Scientist: The target is an Smr domain-containing protein from an unclassified Ferrovum: MPTAHTSYIKIDLERGQPTVEEAIDFFEGYLIRAEELKVRALLVLHGYGSSGQGGYIRRRFRELLLTNEWANRVNEYIFGEECKHLTGLKLSALLRKELNKERFINNPGCTLLLLKHIELRF

The starting binder is a nanobody: EVQLVESGGGLVQPGGSLRLSCAASGGDADVYRMGWFRQAPGKEREFVAAIVSLADVTAYADSVKGRFTISADNSKNTAYLQMNSLKPEDTAVYYCAKTFGSRATDWGQGTLVTVSS

The two are predicted to dock like this:
């Protein structure tokens, strides 16, 4: 029951060489915006440690996922290096194309988030 | 269906150490995504530690950072929690769980850890 015109947001947490704290703040802003716009997926580019603050950003971001910091908004997360294929994931054609472009499969530099839907409020 | 069995709990003095094991068996018995949780008497179950072993990512509750270490041996389908510098506040029933996203999909029966003089 995702909306037909909602696909994904791609977020580059390393753009502008932020500190770890700034990168997490940027992510949280995008998470709120995605919920407001009813976007169902975030493709997060955080690198894997070969440049600047990339290794620390990746580590902190993924630690926060594992501790369920955003569990009220994030339903599932998939680390690129865990993903062997995209079969079985409910992904739009546009998102599948973007995941192929970023070489998501087996890629430790990115994480895919599937967001909770807020339209069921009973 | 997967079965998770915790072991290694017991009575230990403050400052001591214990190693908990969580053996997975049955269908989907991998330990790729595992967590440890604990529940003290009269309290809600709380997060302790998690691992995503294929990504080499671990995370810990603040109350146990630096003292506890989660690990996994995928060849034995077993996850571990090494608990050092134990405090009376660590007294609880410890549960392992398979996790998926923010949810635990399968739980063990629990093993009691008592930290007391």
């Amino acid at each position: 029951m995702p909306t037909a015109h909602t696909s994904y947001i791609k977020i580059d947490l390393e753009r502008g060489q932020p500190t770890v704290e700034e990168a997490i703040d940027f992510f949280e802003g995008y998470l709120i915006r995605a919920e407001e716009l009813k976007v169902r997926a975030l493709l997060v580019l955080h690198g894997y440690g070969s440049s600047g603050q990339g290794g620390y950003i990746r580590r902190r971001f993924r630690e926060l996922l594992l501790t369920n910091e955003w569990a009220n908004r994030v339903n599932e997360y998939i680390f690129g290096e865990e993903c062997k294929h995209l079969t079985g994931l409910k992904l739009s054609a546009l998102l599948r194309k973007e995941l192929n472009k970023e070489r998501f499969i087996n890629n430790p530099g990115c994480t895919l988030l599937l967001l909770k839907h807020i339209e069921l409020r009973f | 269906e997967v079965q998770l069995v915790e072991s290694g709990g017991g009575l230990v003095q403050p400052g001591g150490s214990l190693r908990l094991s969580c053996a997975a068996s049955g269908g989907d018995a991998d330990v790729y995504r595992m967590g440890w949780f604990r529940q003290a008497p009269g309290k809600e179950r709380e997060f302790v530690a998690a691992i995503v072993s294929l990504a080499d990512v671990t995370a810990y509750a603040d109350s146990v950072k630096g003292r506890f270490t989660i690990s996994a041996d995928n060849s034995k389908n077993t996850a571990y929690l090494q608990m050092n510098s134990l405090k009376p506040e660590d007294t609880a029933v410890y549960y392992c769980a398979k996790t998926f996203g923010s949810r635990a999909t399968d739980w063990g029966q629990g093993t009691l850890v008592t930290v007391s003089s």

Where does it sit?

Colleague: Across a target helix bearing R62, L66 and T67, and the neighbouring strand from E76 to F79. The binder's A50, V52, V57 and A59, in CDR2, gather around target L66, while its R33, in CDR1, grips the backbone of target Y77 and forms a salt bridge with target E82. Every structure and binding verdict here is computed, not measured. Numbering is sequential along each chain, rather than by an antibody scheme, and replacements are always in the binder.

Scientist: Is A50M+I51V+V52W+S102T a predicted improvement or a regression?

Colleague: A large regression, with no reliable pose. A50 and V52 lie against target L66, so methionine and tryptophan may be too bulky there, though the replacements can't be judged separately.

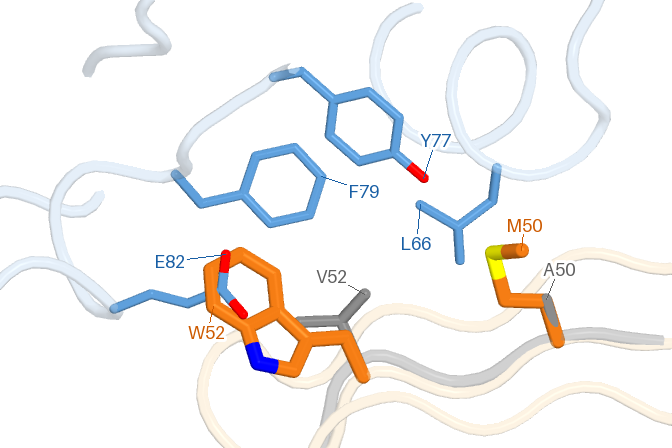
V52W and A50M laid onto the earlier pose near target L66 and F79, with old side chains gray, new ones orange and target residues blue. Only one of the repeated predictions is pictured each time, with dashes for its possible hydrogen bonds; some don't hold up in repeat predictions, and the text doesn't count them.

Scientist: Does A50S+V52W+V57L+S102N improve predicted binding?

Colleague: No, it makes it far worse, and the pose is uncertain. Tryptophan recurs at 52, and serine puts a polar group beside the greasy target L66. Either could hurt.

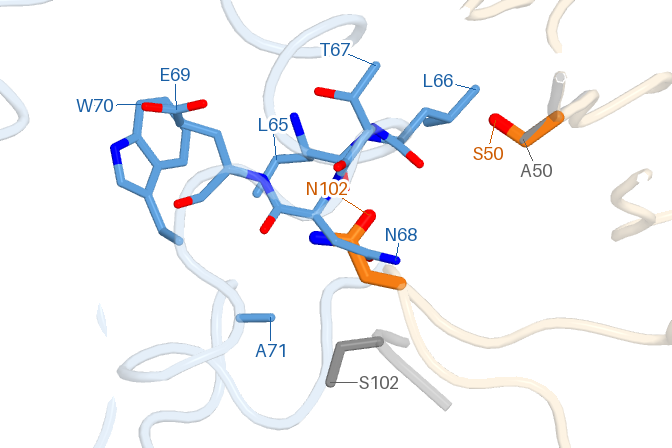
S102N and A50S laid onto the earlier pose near target L66, N68 and A71.

Scientist: Quick check on R33N+V57F+A59K+R103K: predicted gain, loss or wash?

Colleague: A heavy loss, without a dependable pose. Asparagine can't reproduce R33's salt bridge to target E82, and larger residues at 57 and 59 may crowd target L66.

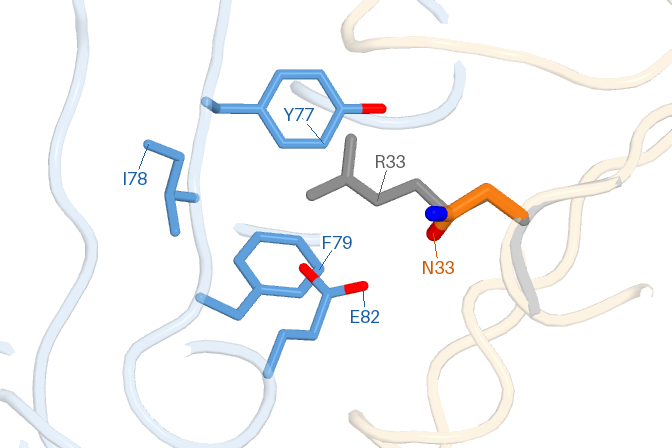
R33N laid onto the earlier pose near target Y77 and E82.

Scientist: Is A55L+T58L+G101T+R103I modelled as a step forward or back?

Colleague: A long step back, with no trustworthy placement. A55 nestles against target F79 and E81, and G101 in CDR3 skims the target strand, so both may lack room to grow.

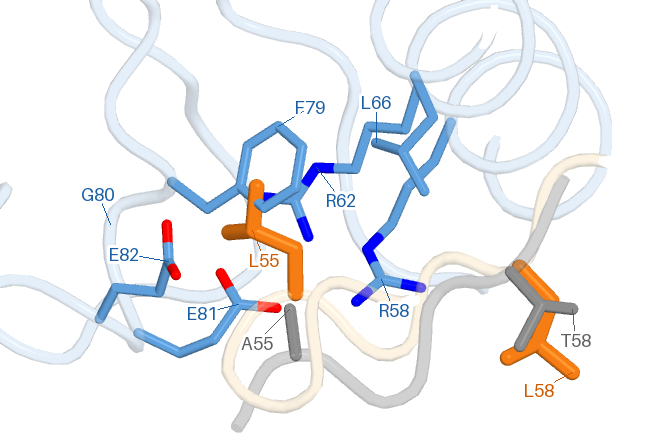
A55L and T58L laid onto the earlier pose near target R62, L66, F79 and E81.

Scientist: Is S102P+R103N expected to bind better?

Colleague: Yes, and it becomes the best design so far. S102 rests only on target A71, whereas proline also reaches target N68, V74 and N75. Its ring may fill that patch while stiffening CDR3. N103 brushes target N75, where arginine had no steady partner, so it may contribute too.

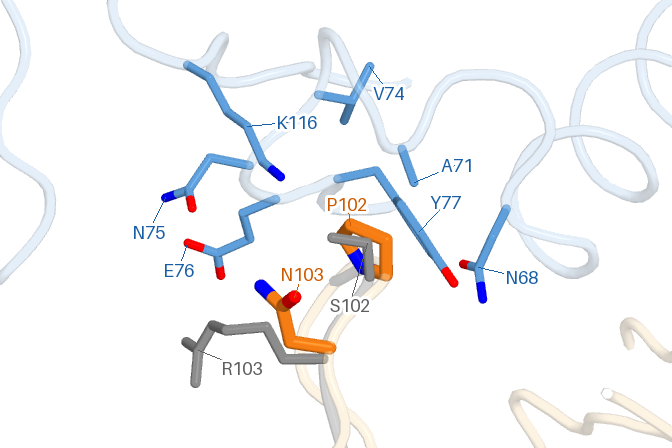
S102P and R103N near target N68, A71, V74 and N75.

Scientist: And Y32N+L54R+T58R+T99I: gain, loss or wash in the model?

Colleague: Gain, so these replacements are kept as well. N32 hydrogen-bonds to target E82, where tyrosine had no lasting contact. R54 settles against that same glutamate, though close to the like-charged target K84. Positions 58 and 99 only graze the target. G101 gains a backbone hydrogen bond to target Y77, while P102 leaves target N68. Polar partners plausibly suit this acidic patch, but the credit is shared.

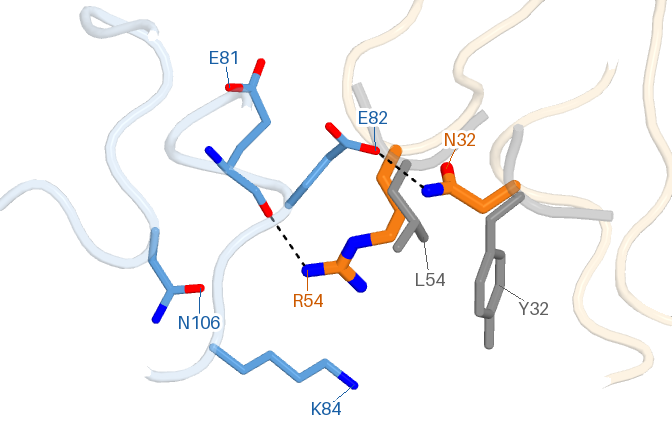
L54R and Y32N near target E81, E82 and K84.

Scientist: Is V52S+R54H+A55M+P102L a predicted improvement over that design, or a regression?

Colleague: A severe regression, and the model can't place it confidently. Serine gives up valine's nonpolar surface against target L66 and F79, methionine enlarges position 55, and the proline is gone. Any could be responsible.

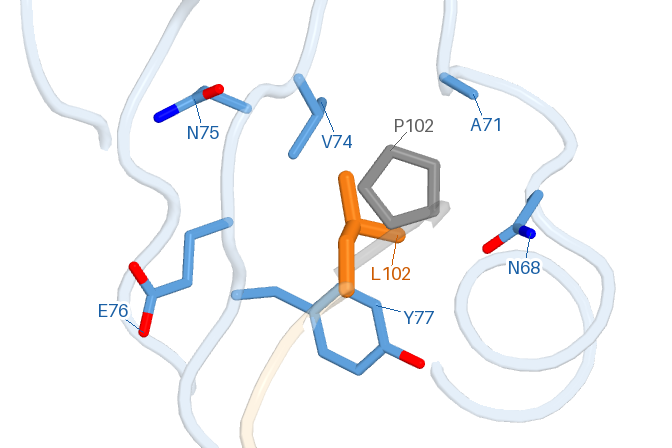
P102L near target A71, V74 and N75.

Scientist: Does R33F+V52H help predicted binding?

Colleague: No, it makes it worse. Phenylalanine lies against target L66 and Y77, but loses arginine's salt bridges to target E76 and E82 and its hydrogen bond to the target Y77 backbone. H52 keeps target F79 and E82 but lets go of target L66. P102 shifts to new partners, which apparently doesn't compensate.

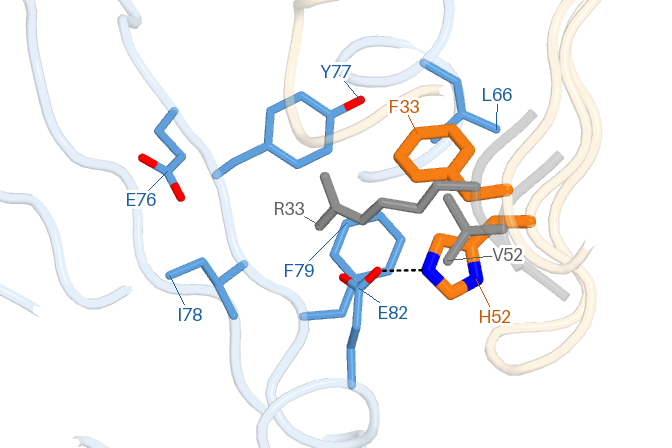
R33F and V52H near target L66, Y77, F79 and E82.

Scientist: N32K+R54H+F100H+G101H: computed gain, loss or wash?

Colleague: A big loss. K32 drops the hydrogen bond to target E82, although H54 still touches that residue. H101 takes over F100's contact with target E76, but glycine's backbone bond to target Y77 disappears. R33 also loses target Y77, which suggests the binder is displaced from the strand.

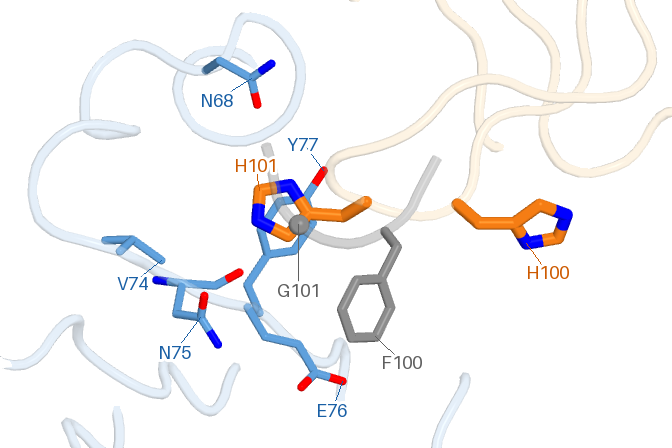
G101H and F100H near target N75, E76 and Y77.

Scientist: Does M34V+T105Y come out ahead or behind in the predictions?

Colleague: Neither; it performs on par and isn't kept. Position 34 makes no stable contact either way. Y105 and N103 gain hydrogen bonds to target N68, and P102 meets target Y77, but G101 loses its bond there. The changes may cancel.

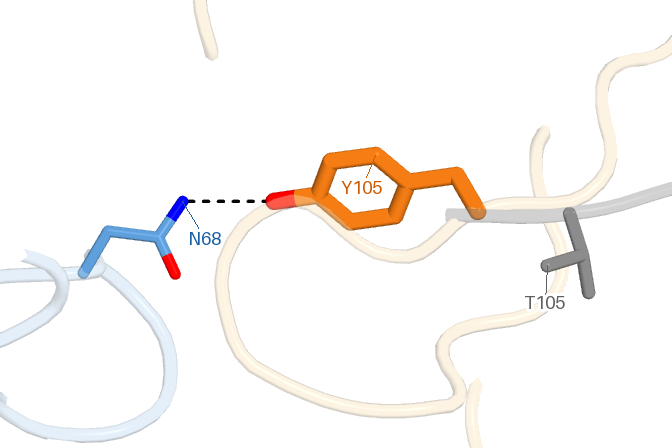
T105Y near target N68.

Scientist: Does A55L+I99V improve modelled binding?

Colleague: No, it is far worse, with no convincing pose. I99 only skims target Y77, whereas A55 sits against target F79 and E81 and bonds through its backbone to target R58. I suspect the leucine, though it isn't tested alone.

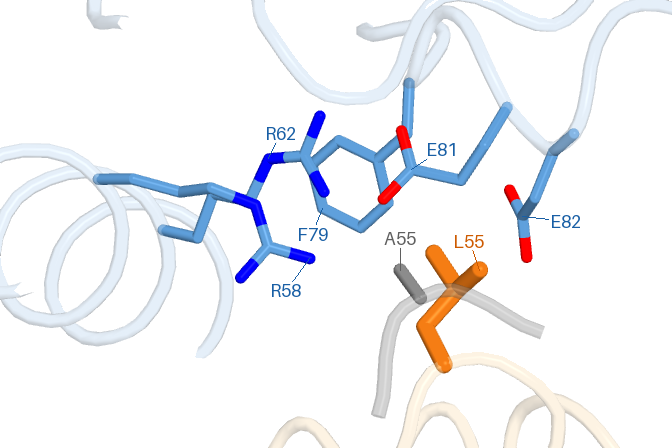
A55L near target R58, F79 and E81.

Scientist: What about A50M+V52K+I99V+P102F: predicted gain, loss or wash?

Colleague: A large loss, and the placement is unreliable. Long side chains, one charged, replace the compact ones beside target L66, and phenylalanine may overfill proline's spot by target A71.

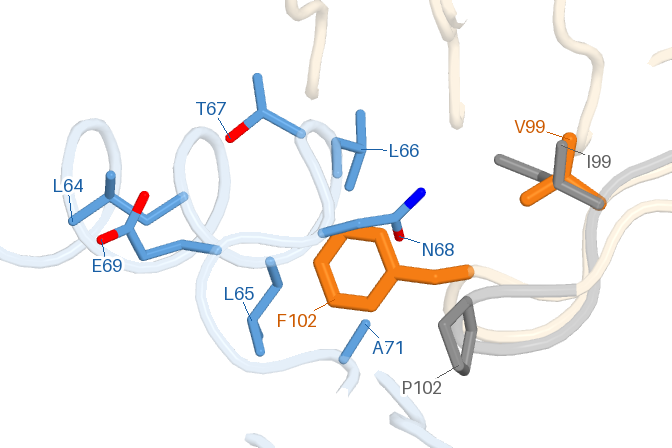
P102F and I99V laid onto the earlier pose near target N68 and A71.

Scientist: Is R33P+V52I+R58Q+G101N an expected improvement or a regression?

Colleague: A steep regression, without a credible pose. V52I is a mild change, but proline at 33 removes arginine's charge and reach toward the target strand, which seems a likelier cause.

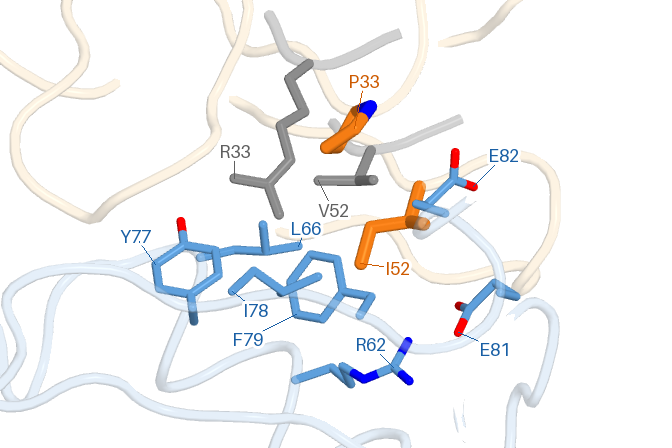
V52I and R33P near target L66, Y77, F79 and E82.

Scientist: Does I51F+A55T+F100M+P102T strengthen predicted binding?

Colleague: No, it weakens it greatly and leaves the pose in doubt. Threonine adds a branch beside target F79 at 55 and removes the ring beside target V74 at 102. Neither effect is isolated.

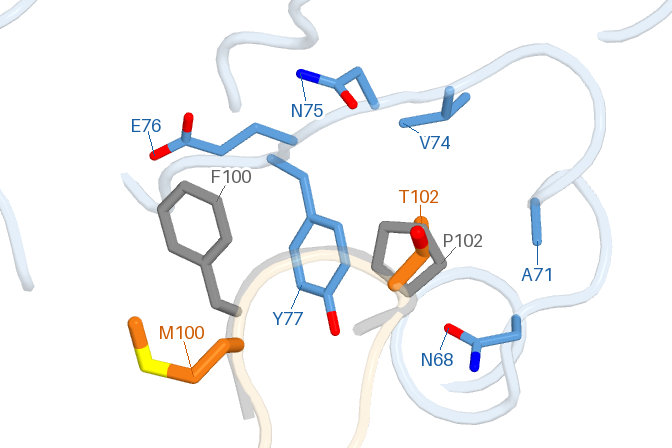
P102T and F100M near target A71, V74 and E76.

Scientist: Quick check on R33F+R54N+A55L+P102L: modelled gain, loss or wash?

Colleague: A major loss, with no settled pose. Both arginines facing target E82 go, along with the small A55 and the proline, so there are several possible causes.

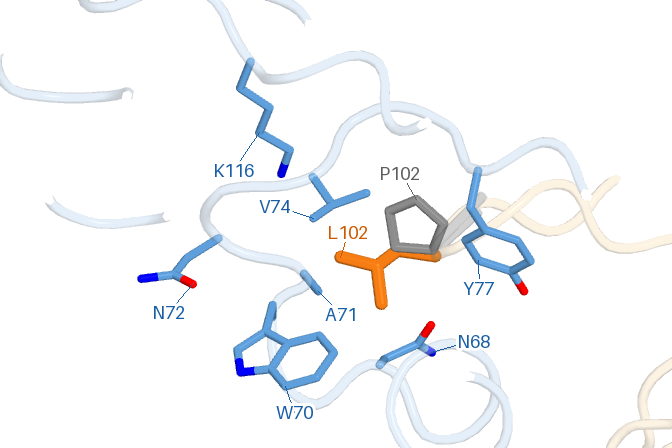
P102L laid onto the earlier pose near target N68, A71 and V74.

Scientist: Is R33K+P102L predicted to be better or worse?

Colleague: Far worse, again with an uncertain pose. Lysine keeps the charge but lacks arginine's flat, multi-donor tip for holding target Y77 and E82, and leucine loosens the loop. Either could explain it; keeping the charge isn't enough in this pair.

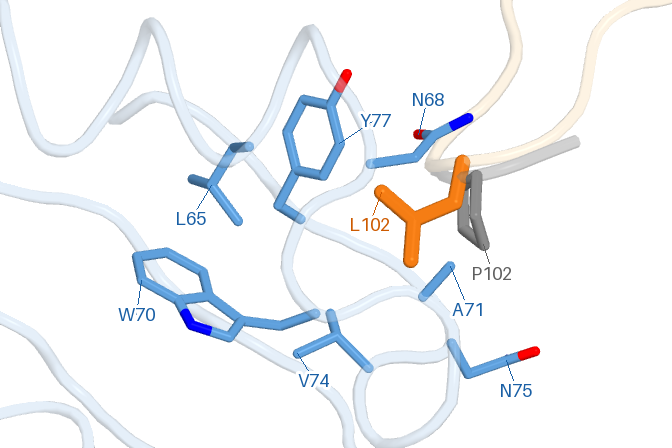
P102L near target A71, V74, N75 and Y77.

Scientist: Does V57S+R58L+F100L+T105Y improve predicted binding?

Colleague: Yes, and it is now the best design so far. S57 touches target R62 and L66 more lightly than valine, L58 remains peripheral, and L100 gives up target E76. But Y105 and the N103 backbone hydrogen-bond to target N68, and P102 meets target Y77 as G101's bond there lapses. Framework K65 trades an unfavorable neighbour, target R60, for a salt bridge with target E63. T105Y was part of an even result earlier, so the other replacements probably matter, perhaps by letting K65 shift.

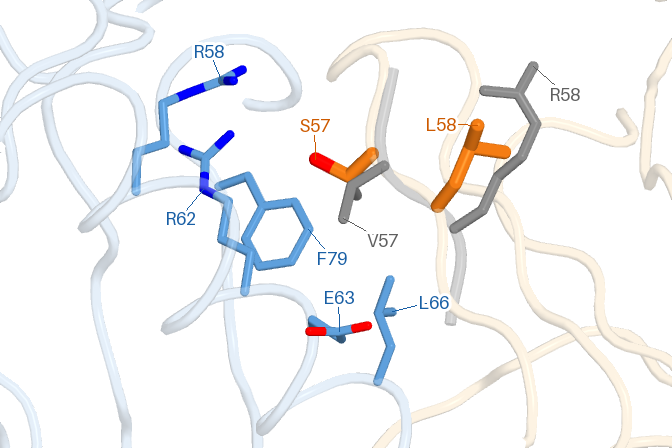
V57S and R58L near target R62, E63 and L66.

Scientist: A50L+A55N+A59H+N103T: expected gain, loss or wash?

Colleague: A large loss, with no reliable pose. The alanines facing target L66 and F79 all grow, and threonine may not reproduce N103's bonding to target N68.

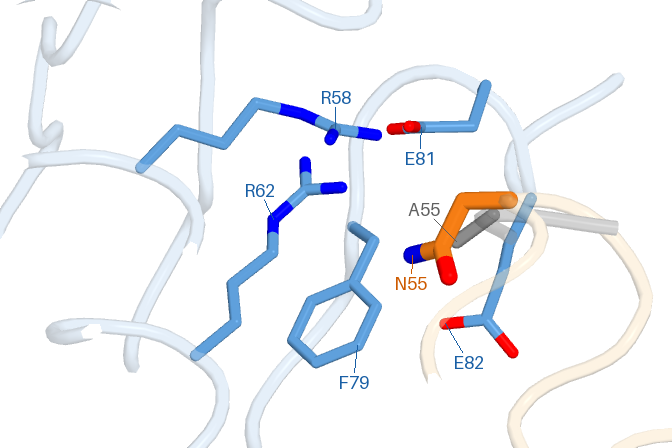
A55N laid onto the earlier pose near target R58, F79 and E81.

Scientist: Is R54L+A59G a computed improvement or a regression?

Colleague: A large regression. Position 54 only grazes target E81 and E82, before and after. Glycine loses alanine's snug contact with target E63 and L66. V52 also leaves target L66, though F47 now meets it, and K65 returns toward target R60. The missing methyl may unsettle CDR2 on the helix, but losing arginine's charge could matter too.

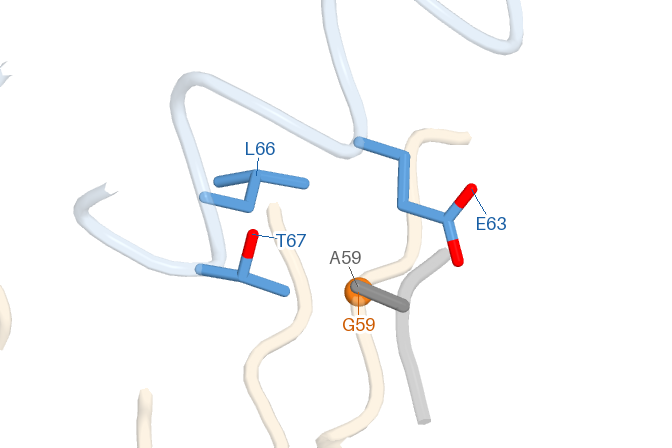
A59G near target E63, L66 and T67.

Scientist: Which design is best overall?

Colleague: The one carrying Y32N+L54R+V57S+T58L+T99I+F100L+S102P+R103N+T105Y. It has a confidently modelled interface and is predicted to bind far better than the start.

Its sequence is: EVQLVESGGGLVQPGGSLRLSCAASGGDADVNRMGWFRQAPGKEREFVAAIVSRADSLAYADSVKGRFTISADNSKNTAYLQMNSLKPEDTAVYYCAKILGPNAYDWGQGTLVTVSS

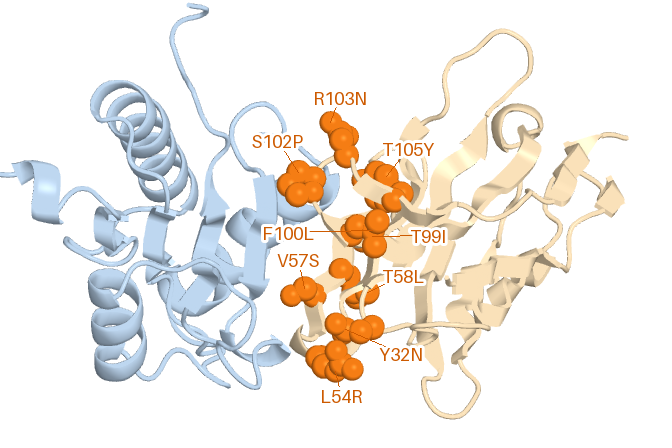
The whole final complex, with the target pale blue, the binder pale orange and side chains that differ from the start as orange spheres.

Scientist: So what does this target want from a binder?

Colleague: The predictions favor compact nonpolar side chains against target L66 and F79, namely A50, V52, A55 and A59. They favor R33 to span target Y77 and E82, with N32 as another partner for that glutamate and K65 opposite target E63. In CDR3, they favor proline at 102 against target A71 and V74, with N103 and Y105 hydrogen-bonding to target N68.

They disfavor added bulk at 50, 52, 55 and 59, glycine at 59, and replacing R33, G101 or P102. Because replacements always come in groups, these are patterns across rounds, and no single position's effect is established.